# Mutations in a nanobody against an actinomycete OmdA domain protein

Target, an OmdA domain containing protein from Actinomycetes: MNPLVFADADAFAAWLDEHHTQEEAIWLKIAKKGSPHRTLSNMDAVEVGLCYGWISSHRKPLDQDFFLQRYSRRRPRSPWSQVNKDLVAKLTADGRMRPPGQAEVDAAQADGRWT

Starting nanobody (VHH): EVQLVESGGGLVQPGGSLRLSCAASGFNFSSRFIAWFRQAPGKEREGVSGISGFSGKTYYADSVKGRFTISSDNAKNTVYLQMNSLRPEDTAVYYCARAKSYNVKSLTPESFDYWGKGTLVTVSS

A model of the two together, with the target as the first chain:
């Protein structure tokens, strides 16, 4: 398994736009705070993922400059944290939500997982 | 139908300001990268500035940094170019264009699939 590296939120969004239904999970290689390297931040990755119905899970150490973060499509009936609900509200107000992410929100609202 | 409609061009004196607008329809701006290009008589079309509708990240050609500001209003599906400290060499037809992808590495015309008709900016005494 080879981790993917993205330069920024737009690069990850472009990848998800093309692959979000074809892949179930990937590992991101992300630069730690204070590293001399620049990559997509984990916070930006969380937001991009939510736009496409993807969520972070396991994290692995790699070295002093990077960590690995797993991202995957939400499973059916996956629970929603308040942090992620707040992020969805922000992303919606900014006009950034995409149809796959909205479908996951709608499903959670419809089956009572949202409230 | 995808449409990009520019407005706000006109005649202005050197040192003056103009604000260009690009109204988008037929697609959600938040899903695309939008850029301003310009073409002066006898010259090739060149990239001026761009903005990601997704991240809000902005790009500027070196010749306009510090003078031009790109912004967007996602609720109005509109991109703006505020042009300050205008110079005669800024005279051109300005075009709004939509990129094929969020992930735009450079402002080259080949990365863009839809174009507005343009709005003329003339900077002259």

The site comprised the target's helical stretch from Ala9 to Asp17, the loop residue Asp8 before it, a helical patch around Val48, Cys51 and Tyr52, and the segment from Asp94 to Arg98. Numbering runs sequentially along each chain and follows no antibody scheme.

In the starting binder, CDR2 set Phe54 against the target's Ala9, Ala13, Val48 and Cys51, while its Ser52 and Ser55 hydrogen-bonded to target Asp10 and its Lys57 paired with target Asp8. CDR1 lay beside target Arg96 and Arg98, and Tyr102 of CDR3 rested on the helix bearing Asp10. All structures and binding outcomes here are computed predictions of the interface, and none was tested by experiment.

1. The mutation S52K, in CDR2, was predicted to improve binding. The serine had hydrogen-bonded to target Asp10, whereas the lysine lay against that residue and formed a salt bridge with target Asp8. A long, positive side chain plausibly suited this acidic pair. The pose also shifted: binder Asn28 gained a hydrogen bond and packing with target Arg98, binder Ser31 left Arg98 and bonded to target Asp17, and hydrogen bonds to target Gly95 and Arg96 were lost. The salt bridge may therefore have been only part of the gain. This became the working design.

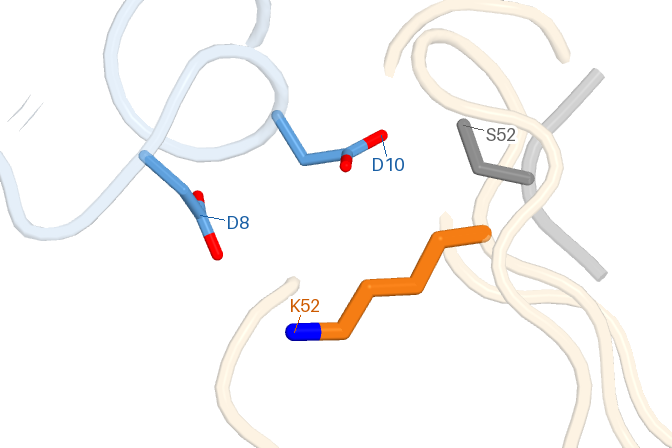
S52K beside target Asp8 and Asp10, with the old side chain in gray, the new one in orange and target residues in blue. Throughout, dashed lines are the polar contacts of just the one model drawn; the text counts only contacts that most of the models share.

2. With N28Y, in CDR1, predicted affinity was essentially unchanged. The tyrosine lay against target Arg98 and Pro99 but gave up the asparagine's hydrogen bond to Arg98, and binder Ser31 switched its hydrogen bond from target Asp17 to target Tyr52. These exchanges may have cancelled out, and Asn28 stayed.

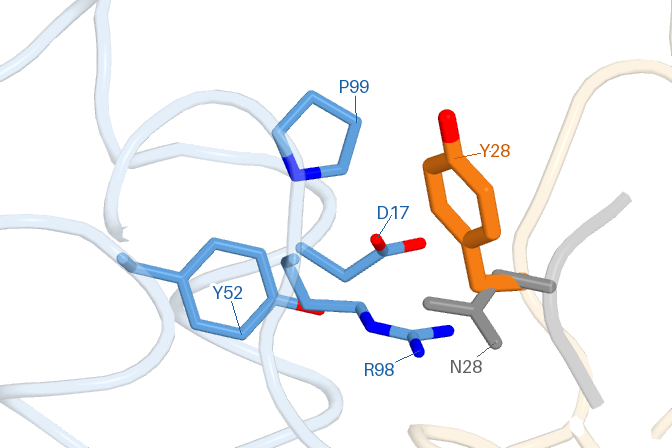
N28Y with target Asp17, Tyr52, Arg98 and Pro99.

3. F54Y, in CDR2, was predicted to weaken binding greatly. The phenylalanine had nestled among target Ala9, Asp10, Ala13, Val48, Cys51 and Arg96, with its backbone hydrogen-bonded to Asp10. The variant could not be placed reliably on the target and was dropped. This largely nonpolar pocket may have had no room for an added hydroxyl.

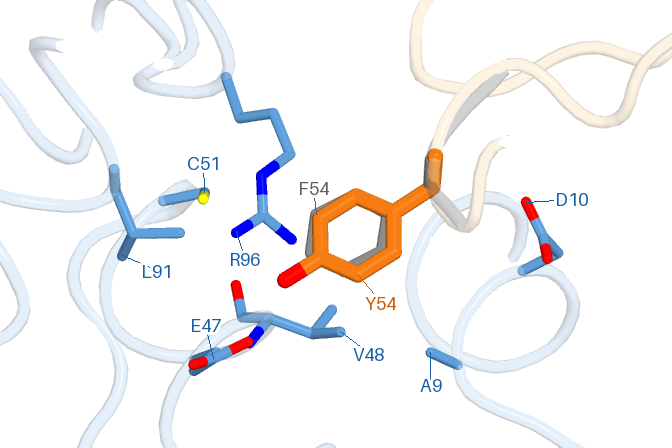
F54Y laid onto the earlier pose, near target Ala9, Glu47, Val48, Cys51 and Leu91.

4. For F54W, the predicted effect was strongly negative. No dependable binding arrangement emerged, so there were no new contacts to compare. The indole was perhaps too large for the space that held the phenyl ring, and Phe54 was retained.

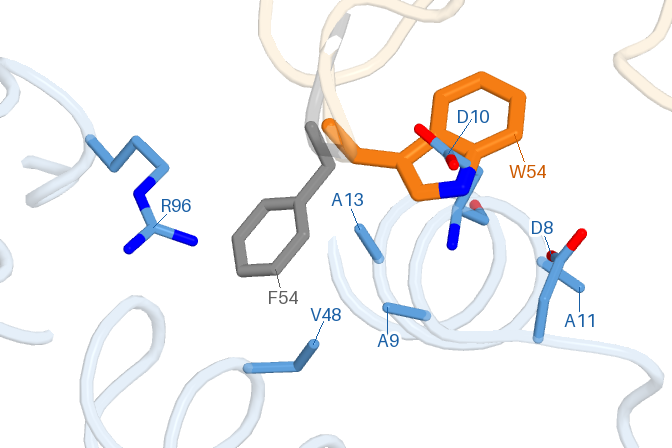
F54W laid onto the earlier pose, near target Ala9, Asp10, Ala13, Val48 and Arg96.

5. G53S, also in CDR2, sent computed binding sharply down. The glycine had only grazed target Asp10, yet with serine the nanobody's position became uncertain. Lost side-chain contacts could not explain this. Glycine may have allowed a backbone turn or close approach needed to seat the neighboring Phe54, and it stayed.

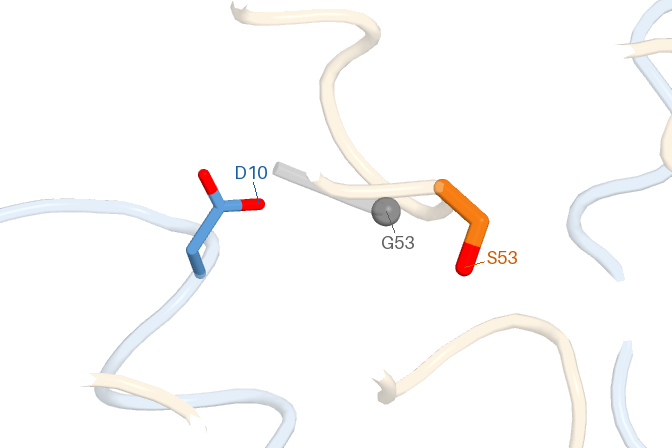
G53S next to target Asp10.

6. With S55K, in the same loop, predicted affinity was much lower. Ser55 had held target Asp10 through both backbone and side-chain hydrogen bonds, and the lysine variant found no convincing placement. Although its charge complemented the aspartate, lysine probably could not reproduce the short hydroxyl's close fit. The mutation was discarded.

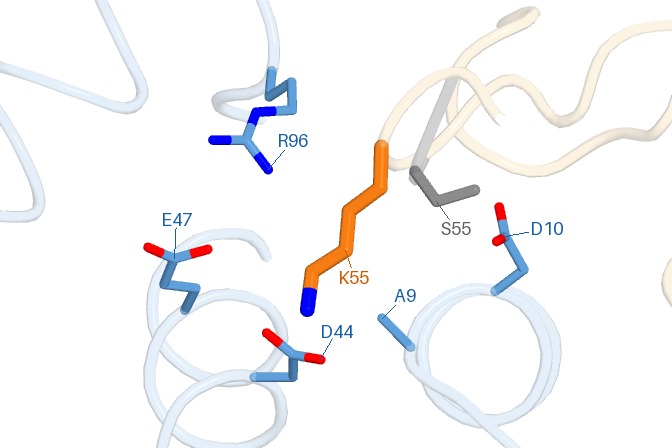
S55K laid onto the earlier pose, near target Asp10, Asp44, Glu47 and Arg96.

7. Y102I, in CDR3, was predicted to strengthen binding greatly. Both side chains contacted target Asp10, Ala11 and Ala14, so a change of partners did not explain the result. Alanines leave a shallow, nonpolar surface on a helix, which the compact, branched isoleucine may have fitted better than a long aromatic side chain. The working design now carried S52K and Y102I.

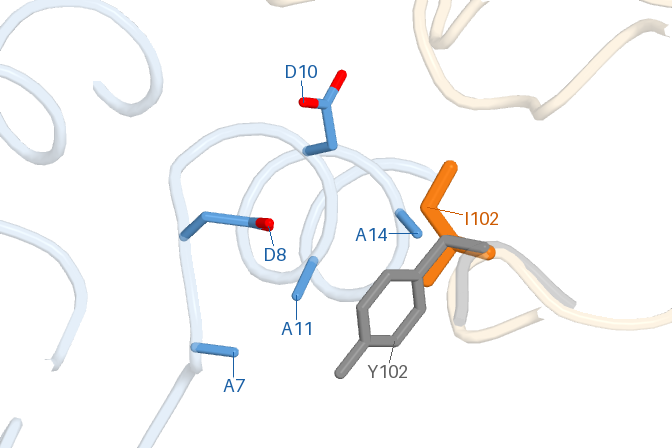
Y102I against target Asp10, Ala11 and Ala14.

8. S30Y, in CDR1, was predicted to impair binding. The serine had scarcely reached target Arg98. The tyrosine leaned on it, but binder Asn28 lost its own packing there, and the binder's framework residue Asn74 parted from target Gly95. The new contact apparently cost more than it added, so Ser30 remained.

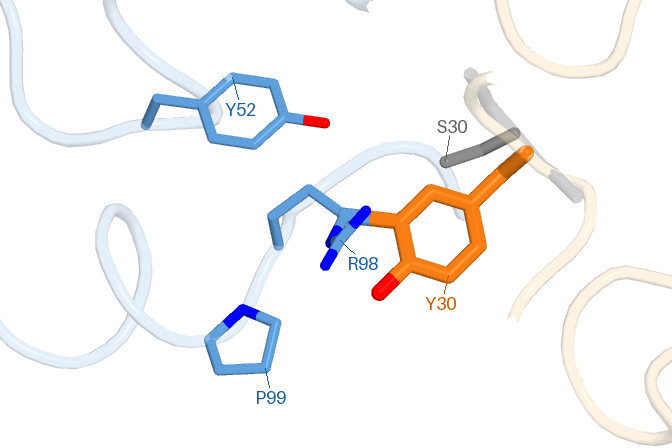
S30Y with target Tyr52, Arg98 and Pro99.

9. After I102L, computed binding went down steeply. Leucine kept the contact with target Asp10 but lost Ala11 and Ala14, although binder Ser31 now touched the latter. As the two side chains are isomers, shape was the likely cause: isoleucine branches nearer the backbone, which may have put its bulk right against the alanines. Ile102 was kept.

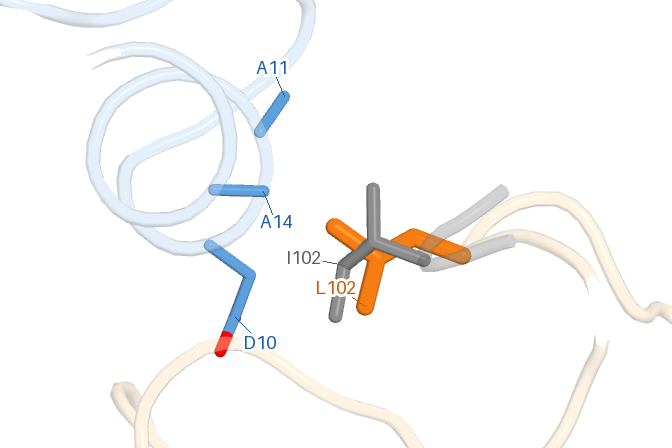
I102L against target Asp10, Ala11 and Ala14.

10. The predicted effect of K100R, in CDR3, was neutral. Neither side chain made a lasting contact with the target, and the positive charge was conserved, which probably left the interface undisturbed. The working design did not change.

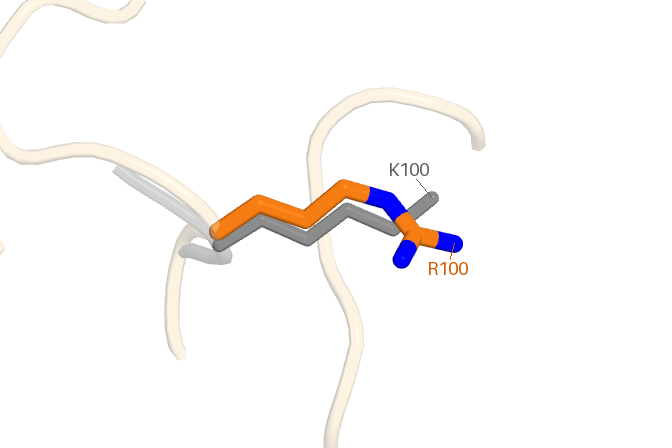
K100R, with no target residue close enough to be drawn.

11. N28G left predicted affinity about level. Glycine kept only a trace of the asparagine's contact with target Arg98, while binder Arg32 gained a salt bridge to target Asp17. That bridge may have compensated, but together with design 2 the result suggested that little depended on the side chain at position 28. The mutation was not carried forward.

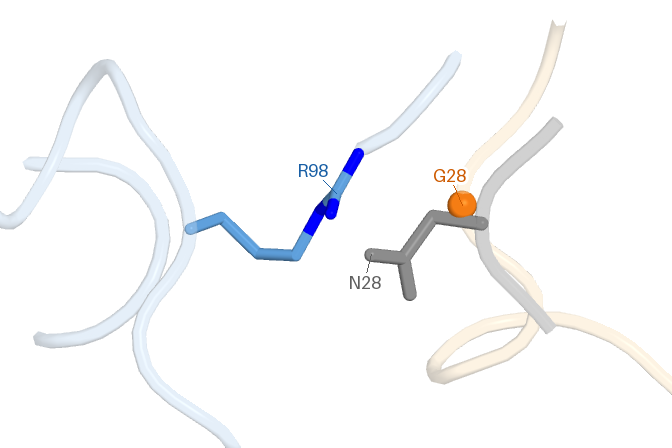
N28G beside target Arg98.

12. S31F, in CDR1, was predicted to impair binding severely. The serine had sat against target Ala13 and Asp17, hydrogen-bonding to the latter. Phenylalanine also reached target Ala14, Tyr52 and Arg98, but could not form that bond. Binder Ile102 lost its contact with Ala14, as did binder Asn28 with Arg98 and binder Asn74 with target Gly95. The ring seemed to displace its neighbors, and it was not adopted.

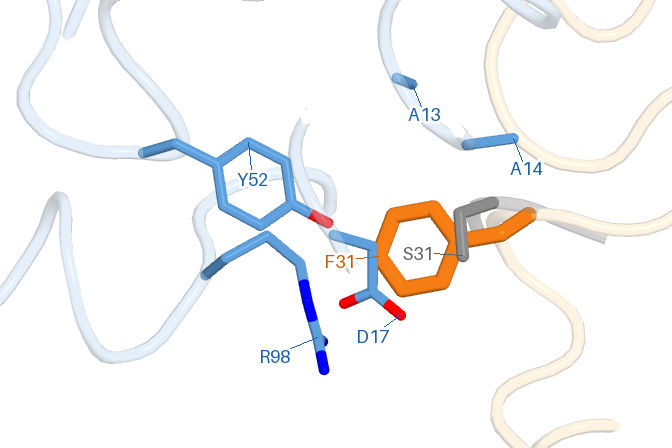
S31F among target Ala13, Ala14, Asp17, Tyr52 and Arg98.

13. With S30E, predicted affinity was far lower. The glutamate lay along target Arg98 and formed a salt bridge with it, while binder Asn74 lost target Gly95. These contacts did not account for so large a drop. Both larger residues tried here broke the Asn74 contact, hinting that they nudged this edge of the binder out of place. Ser30 again stayed.

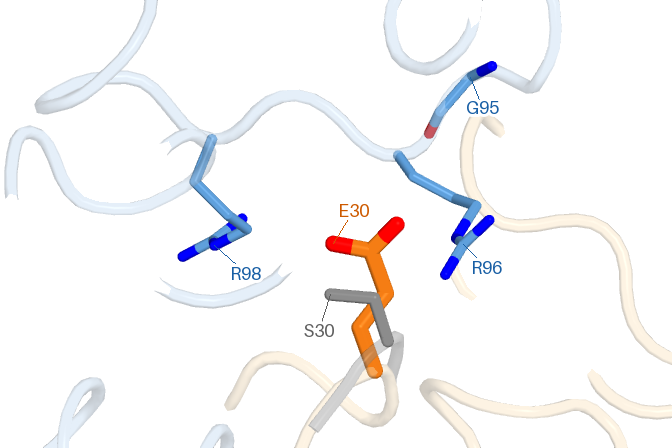
S30E near target Gly95, Arg96 and Arg98.

14. S31Y had a strongly negative predicted effect. The tyrosine touched target Ala13, Ala14 and Asp17 and preserved a hydrogen bond to Asp17, so loss of that bond could not explain both aromatic variants. In each, however, the ring reached Ala14 while binder Ile102 lost it, which suggested competition for the same patch of helix. Ser31 was retained.

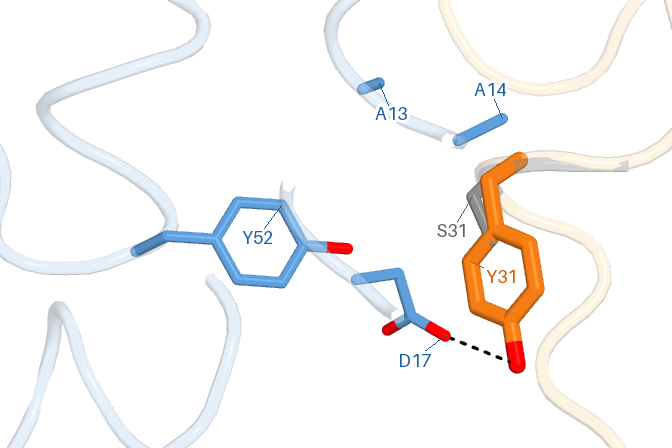
S31Y among target Ala13, Ala14, Asp17 and Tyr52.

15. F54L was predicted to weaken binding by a wide margin. The variant had no trustworthy position on the target and was set aside. Leucine is hydrophobic too, but being smaller and not flat, it probably could not span the pocket from target Ala9 to Cys51 as the phenyl ring had.

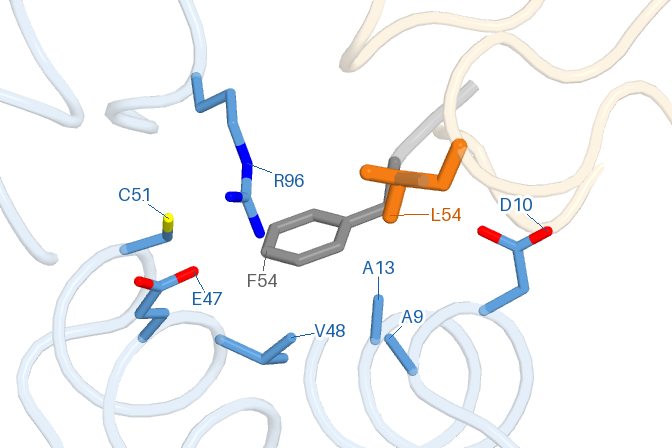
F54L with target Ala9, Asp10, Ala13, Val48, Cys51 and Arg96.

16. F54W, this time in the working design containing Ile102, sent computed binding far down. As in design 4, the complex could not be modelled with confidence. The change in CDR3 evidently did not offset the larger ring, and Phe54 stayed.

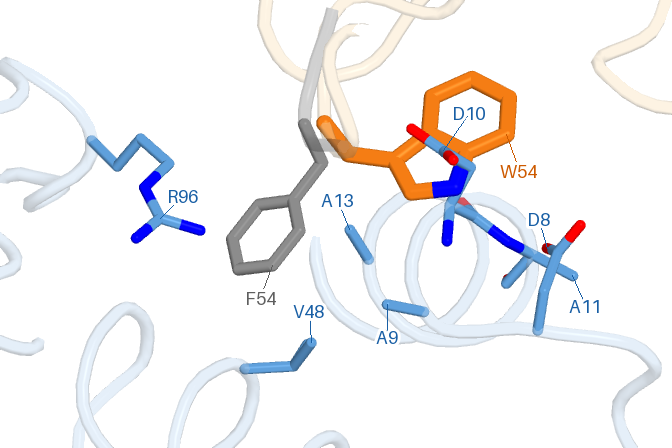
F54W laid onto the earlier pose, with target Asp8, Ala9, Asp10, Ala13, Val48 and Arg96.

The best design overall was design 7, combining S52K and Y102I. Its interface was modelled with confidence, and its predicted affinity was far higher than that of the starting nanobody.

Final sequence: EVQLVESGGGLVQPGGSLRLSCAASGFNFSSRFIAWFRQAPGKEREGVSGIKGFSGKTYYADSVKGRFTISSDNAKNTVYLQMNSLRPEDTAVYYCARAKSINVKSLTPESFDYWGKGTLVTVSS

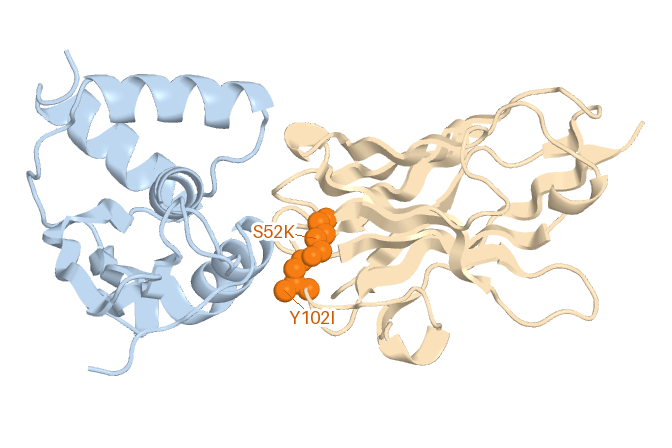
The final complex, with the target in pale blue, the binder in pale orange and the side chains changed by S52K and Y102I as orange spheres.

Against this target, the predictions favored a binder anchored by CDR2: lysine at 52 to meet target Asp8 and Asp10, glycine at 53, phenylalanine at 54 in the pocket around target Val48 and Cys51, and serine at 55 to hydrogen-bond with Asp10. Along the target helix, they favored a compact, beta-branched isoleucine at binder position 102, covering Ala11 and Ala14, and a small polar serine at binder position 31, reaching Asp17. Binder positions 28 and 100 tolerated the mutations tried, without gain.

The predictions disfavored every replacement tried at binder positions 53 to 55, leucine at 102, and larger side chains at 30 and 31. At those last two positions, added packing or a new salt bridge always came with contacts lost elsewhere and lower predicted affinity.